The binder covers a patch of strands and neighboring loops on glycine cleavage system protein H from Propionibacteriaceae, where small hydrophobic side chains lie among charged ones. It is a nanobody, numbered sequentially along its chain rather than by an antibody scheme. All structures and outcomes here come from computation, and none has been checked by experiment.

Target sequence: MSRFPDDVSYTRDHLWLRLNDGRQVRVGVTDEWTRSLGIVVHADLPPVGSEILRGDHVGQLVGPTGSEPLVSPLSGVVAAINQSVSEQPDLIRSDPYDAGWIFEVEVPEGFDRSTLALLDAGSYEDLVGPGLPTDE

Starting nanobody: QVQLVESGGGLVQPGGSLRLSCAASGFPFSRFAMSWVRQAPGEGFEWVSSIYSSGSTRDGDSAKGRFTTSRDDAKNTLYLQMSNLQPEDTGVYYCATGLNFAEDRQFGSWGQGTQVTVSS

The predicted pose of the binder on its target:
């Protein structure tokens, strides 16, 4: 299996998006996103129902030595949050592409996904590189 | 602290009308999508309608043609105008943050509900 699942799309800021036939987009972070944060000890998640814009700081993930803002990759309405992550935030690091999903966004009607400049798994792997020790 | 307080319920004859209100505080109401949800005695929750910050609405099957959802952002208030009420519309009506257009949706914060009784 490849390091990066091929059933989601990626951003250059190390988020993944699972798009479906409907208007709901599931969002999480990649294992690269959490690499410098370490174990995730707390997650502040966006409120359900809030309208958010691409680039908004909608929450944060907290590790042992600091925190990083959770930045929305798209605009819409927060339709759901992952309650399991609220209770066990390190799922975001330990199982980022499945149990560690973070929130879902309902996108506007007529949403054009091409505006997000998403990467497939191969292109994202090219961006991240092979990792240690092969990177160094 | 988020607070949602529904009012306007009561006893009404079949074919009658009611207007429900939901007073919201403790959050930026004008930036939230809101919903009406109901629960008949002994039943699960049923999504009634939703309204975006833009004022655009989505109605569930039970609401189409009979109920109108609106909002007044200056008063932080959500409304549900119900007409041609039938005994099947009896239940507790809640306002909530969030949407429910698809299966297994979450709503965020909920009010305590207001009772609507349609007596035949």

Each round makes one swap in the parent sequence, meaning the best design so far, and is judged against it.

## Round 1: position 52

What does arginine do in place of the binder's Tyr52, in CDR2?

Predicted affinity decreases. Tyrosine lies against target Val77 and Glu106 and hydrogen-bonds to Arg23 and Glu106. Arginine forms a salt bridge with Glu106, but gives up the ring's packing and brings positive charge near Arg23, which probably outweighs the gain.

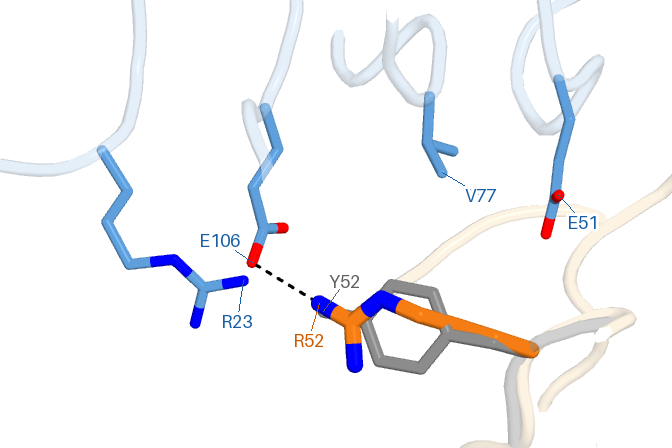
Arginine replacing Tyr52 near target Arg23, Glu51, Val77 and Glu106, with the old side chain gray, the new one orange and target residues blue. Each close-up shows one of several predicted models, with close polar atoms joined by dashes; the text follows the consensus of the predictions, so the two can differ.

## Round 2: position 107

How does tyrosine fare in place of Phe107, in CDR3?

The calculation strongly disfavors it. Phenylalanine only grazes target Val48, and with the added hydroxyl the binder cannot be placed reliably. So slight a contact does not explain the loss.

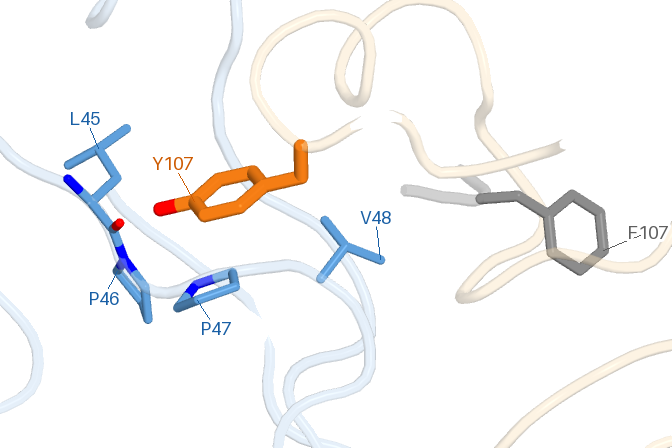
Tyrosine replacing Phe107, with target Leu45, Pro46, Pro47 and Val48.

## Round 3: position 58

What follows from tyrosine in place of Arg58, in CDR2?

The swap is predicted to destabilize the complex greatly. Arginine sits near the like charge of target Arg23 but pairs with Glu109. The tyrosine variant has no dependable binding position, suggesting that the salt bridge matters more than the repulsion.

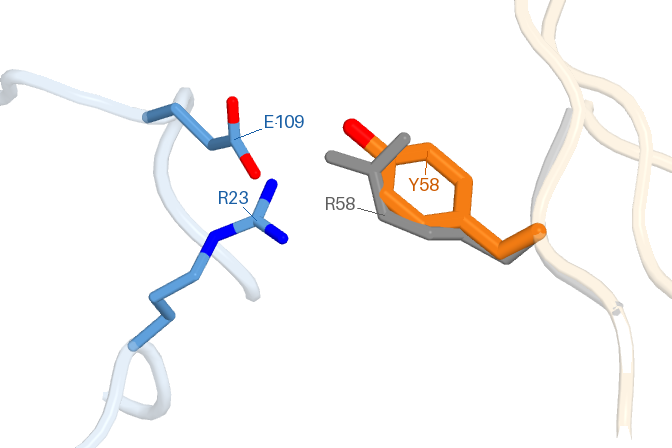
Tyrosine replacing Arg58, with target Arg23 and Glu109.

## Round 4: position 106

What happens with valine in place of the binder's Gln106, in CDR3?

Predicted affinity falls sharply. Glutamine rests on target Ala80 and hydrogen-bonds to the backbone of Ile81. Valine's short, nonpolar side chain cannot make that bond, which may be why no convincing complex emerges.

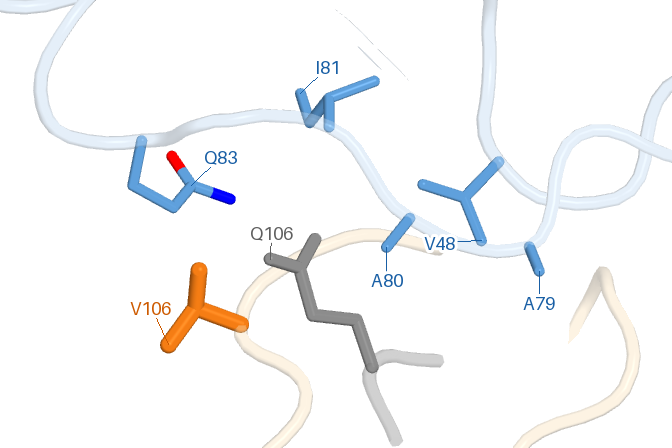
Valine replacing Gln106, with target Val48, Ala79, Ala80, Ile81 and Gln83.

## Round 5: position 32

What is the effect of proline in place of Phe32, in CDR1?

It is predicted to be highly deleterious. Phenylalanine covers target Pro47, Gly49 and Ser50, whereas the proline variant's placement is uncertain. Proline removes the aromatic surface and may distort a stretch where both neighboring binder residues make backbone hydrogen bonds to the target.

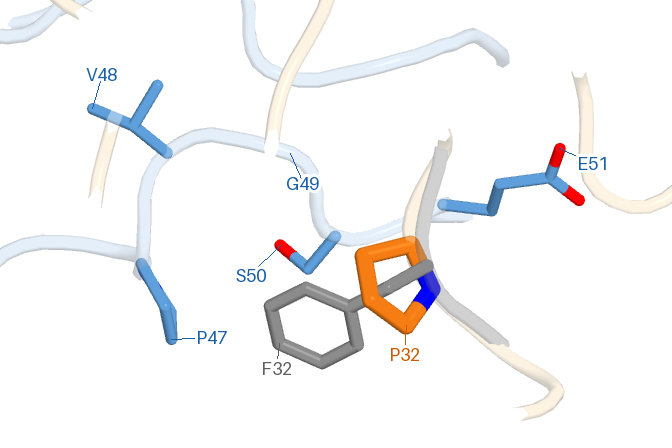
Proline replacing Phe32, with the target stretch from Pro47 to Glu51.

## Round 6: position 101

How does the complex respond to tyrosine in place of Phe101, in CDR3?

The calculation favors this swap. Phenylalanine leans on target Glu106, while tyrosine lies against Gln24, Ala79 and Ala80. A ring with a polar tip plausibly suits this mix of small hydrophobic and polar residues. The variant becomes the parent sequence.

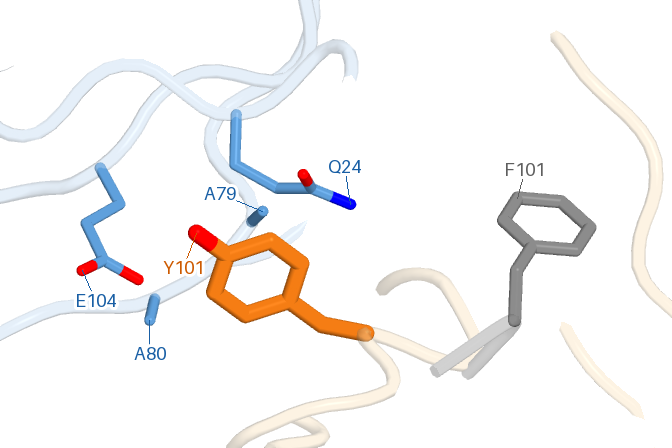
Tyrosine replacing Phe101, with target Gln24, Ala79, Ala80 and Glu104.

## Round 7: position 102

What comes of aspartate in place of Ala102, in CDR3?

Predicted affinity drops steeply. Alanine has no consistent contact with the target, yet the aspartate variant cannot be positioned with confidence. The contacts offer no explanation, though added negative charge may suit this glutamate-bearing surface poorly.

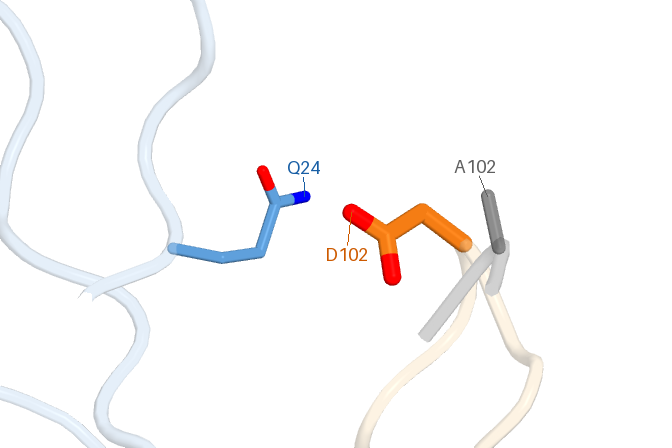
Aspartate replacing Ala102, with target Gln24.

## Round 8: position 32

How does tyrosine perform in place of the binder's Phe32?

It is disfavored by the calculation. Both rings cover target Pro47, Gly49 and Ser50, so the contacts do not separate them. The hydroxyl may add bulk and polarity without finding a partner.

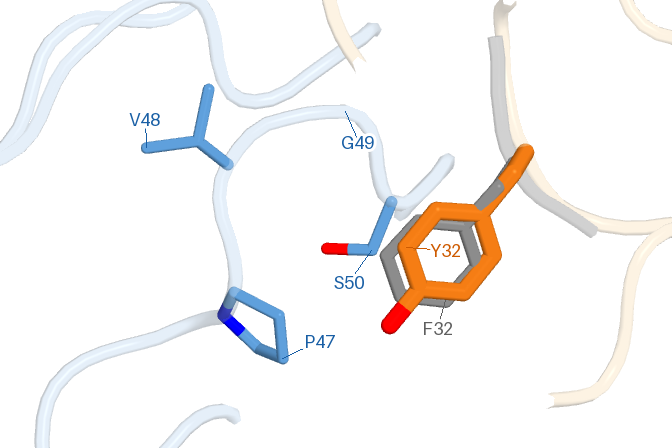
Tyrosine replacing Phe32, with target Pro47, Val48, Gly49 and Ser50.

## Round 9: position 52

What happens with asparagine in place of the binder's Tyr52?

A large destabilization is predicted. In the parent sequence, tyrosine touches target Val77 and Glu106 and hydrogen-bonds to the latter. With asparagine, no reliable arrangement is found. Together with the arginine result, this suggests that the ring's packing matters alongside its polar group.

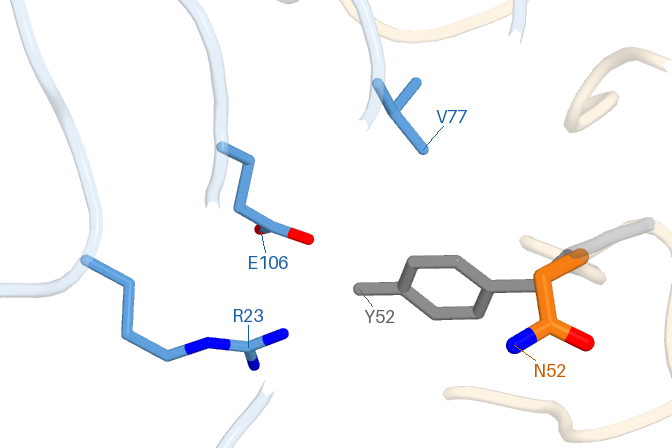
Asparagine replacing Tyr52, with target Arg23, Val77 and Glu106.

## Round 10: position 106

What does glutamate do in place of the binder's Gln106?

The calculation weighs heavily against it. Glutamine contacts target Val48 and Ala80 and bonds to the Ile81 backbone, while glutamate merely brushes Gln83. Binder Tyr52 also loses its packing against target Glu106, as does binder Tyr101 against Gln24. Like valine, charged glutamate has no side-chain hydrogen bond donor, the likely requirement here.

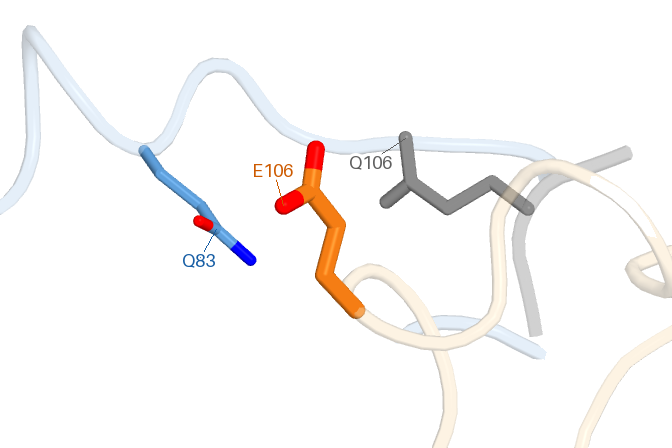
Glutamate replacing Gln106, with target Gln83.

## Round 11: position 53

How does arginine fare in place of Ser53, in CDR2?

Predicted affinity decreases greatly. Serine hydrogen-bonds to target Glu51. Although arginine could in principle pair with that acid, the variant has no trustworthy fit, perhaps because the spot needs a short side chain.

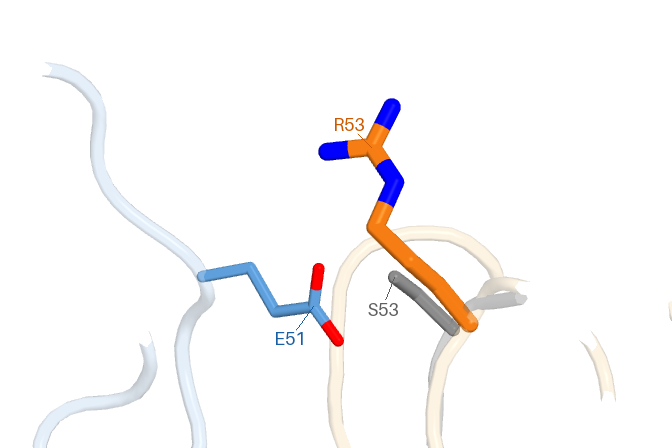
Arginine replacing Ser53, with target Glu51.

## Round 12: position 32

What results from tryptophan in place of the binder's Phe32?

The swap is predicted to be severely deleterious. Tryptophan touches the same target Pro47, Gly49 and Ser50, so no lost contact accounts for it. As with tyrosine, a larger, more polar aromatic group may fit this surface less well.

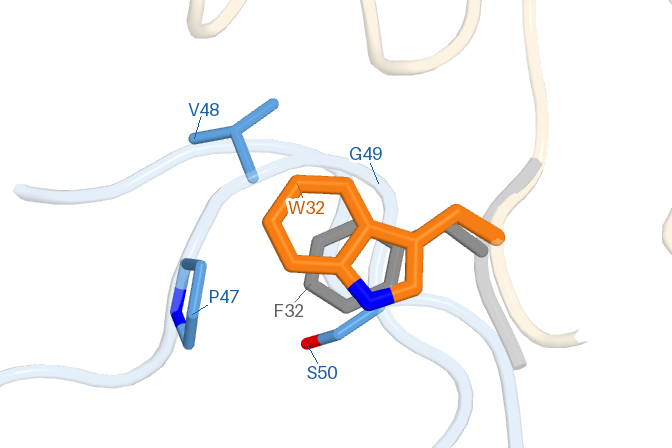
Tryptophan replacing Phe32, with target Pro47, Val48, Gly49 and Ser50.

## Round 13: position 31

What is the effect of lysine in place of Arg31, in CDR1?

It is predicted to destabilize the complex. Both residues are positive, and both form a backbone-to-backbone hydrogen bond with target Glu51. The contacts leave the preference for arginine unexplained.

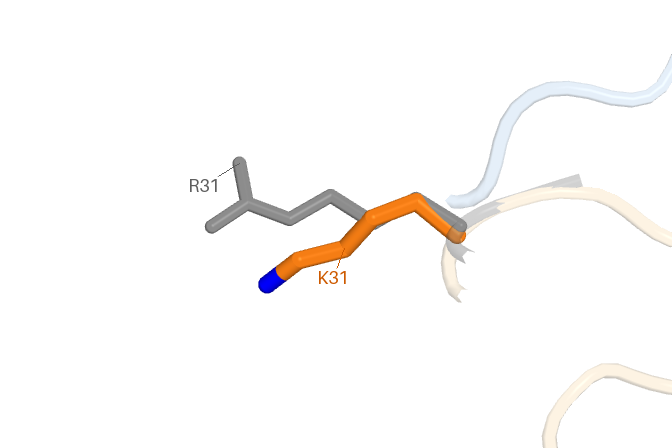
Lysine replacing Arg31, with no target residue near enough to be drawn.

## Round 14: position 99

What happens with phenylalanine in place of Leu99, in CDR3?

The calculation strongly disfavors it. Leucine sits against target Val77 and Glu106. Phenylalanine keeps both and reaches Ala79, and binder Arg31 gains a salt bridge with target Asp56. These gains do not explain the result, but the rigid ring may be too bulky.

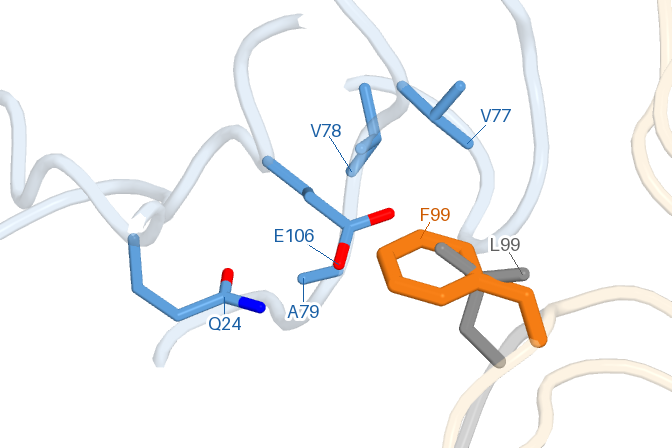
Phenylalanine replacing Leu99, with target Gln24, Val77, Val78, Ala79 and Glu106.

## Round 15: position 99

What happens with isoleucine in place of the binder's Leu99?

Predicted affinity increases. Isoleucine adds target Ala79 to leucine's contacts with Val77 and Glu106, although binder Tyr52 stops packing against Glu106. Phenylalanine reaches the same three residues, so the benefit probably comes from isoleucine's compact, branched shape. This variant becomes the parent sequence.

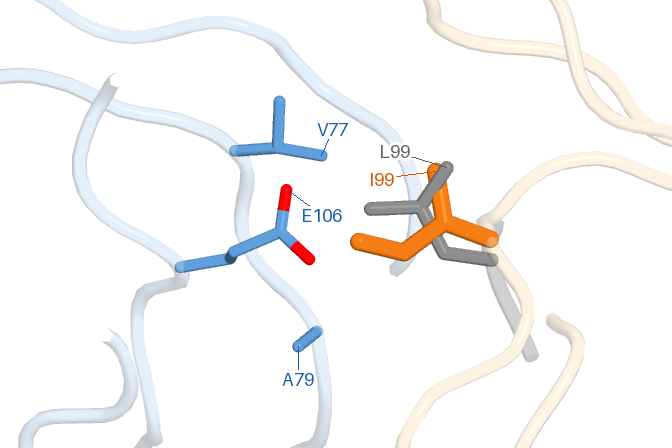
Isoleucine replacing Leu99, with target Val77, Ala79 and Glu106.

## Round 16: position 99

How does tyrosine do in place of the binder's Ile99?

It is predicted to be very deleterious. Isoleucine nestles against target Val77, Ala79 and Glu106, while the tyrosine variant cannot be located reliably on the target. As with phenylalanine, an aromatic ring seems too large here.

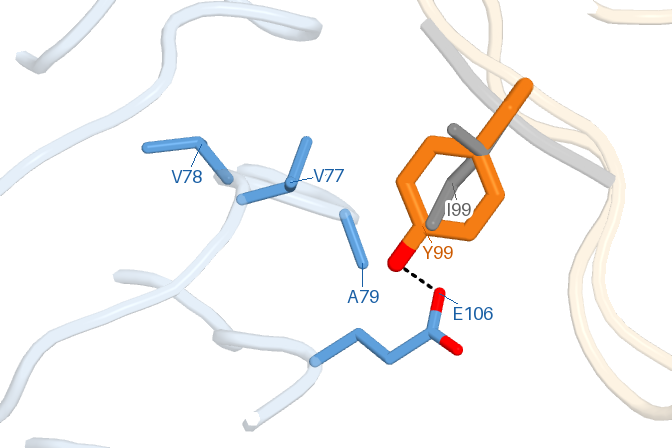
Tyrosine replacing Ile99, with target Val77, Val78, Ala79 and Glu106.

## What this target wants

The best design carries two swaps, tyrosine in place of Phe101 and isoleucine in place of Leu99. The calculation strongly favors it over the starting nanobody and models its interface with confidence.

Final nanobody: QVQLVESGGGLVQPGGSLRLSCAASGFPFSRFAMSWVRQAPGEGFEWVSSIYSSGSTRDGDSAKGRFTTSRDDAKNTLYLQMSNLQPEDTGVYYCATGINYAEDRQFGSWGQGTQVTVSS

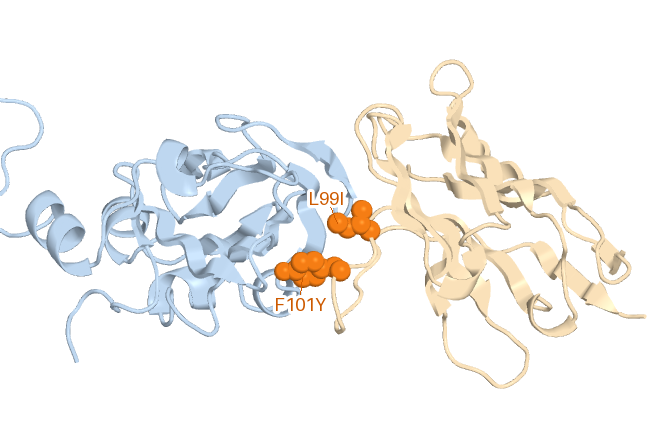
The final complex, with the target pale blue, the binder pale orange and the side chains that differ from the start as orange spheres.

In CDR3, the predictions favor a compact aliphatic side chain at binder position 99, against target Val77, Ala79 and Glu106. At 101 they favor tyrosine, which in the final model covers target Gln24, Ala79 and Ala80 and hydrogen-bonds to Glu104. Binder Gln106 supplies a neutral amide for the target's Ile81 backbone. Binder Thr97, never varied, bonds to the target's Val48 backbone.

In CDR1, they favor phenylalanine at 32, over target Pro47, Gly49 and Ser50, flanked by backbone bonds from binder Arg31 and Ala33 to target Glu51 and Gly49. In CDR2, they favor tyrosine at 52 for target Val77 and Glu106, a small hydrogen-bonding serine at 53 for Glu51, and arginine at 58, which pairs with target Glu106 in the final model.

The predictions argue against aromatic rings at binder position 99, proline or larger rings at 32, acids at 102 or 106, and arginine at 52 or 53, despite the nearby target glutamates. Even lysine at 31 and tyrosine at 107 are disfavored. On this surface, shape and well-placed hydrogen bonds appear to matter more than added bulk or charge.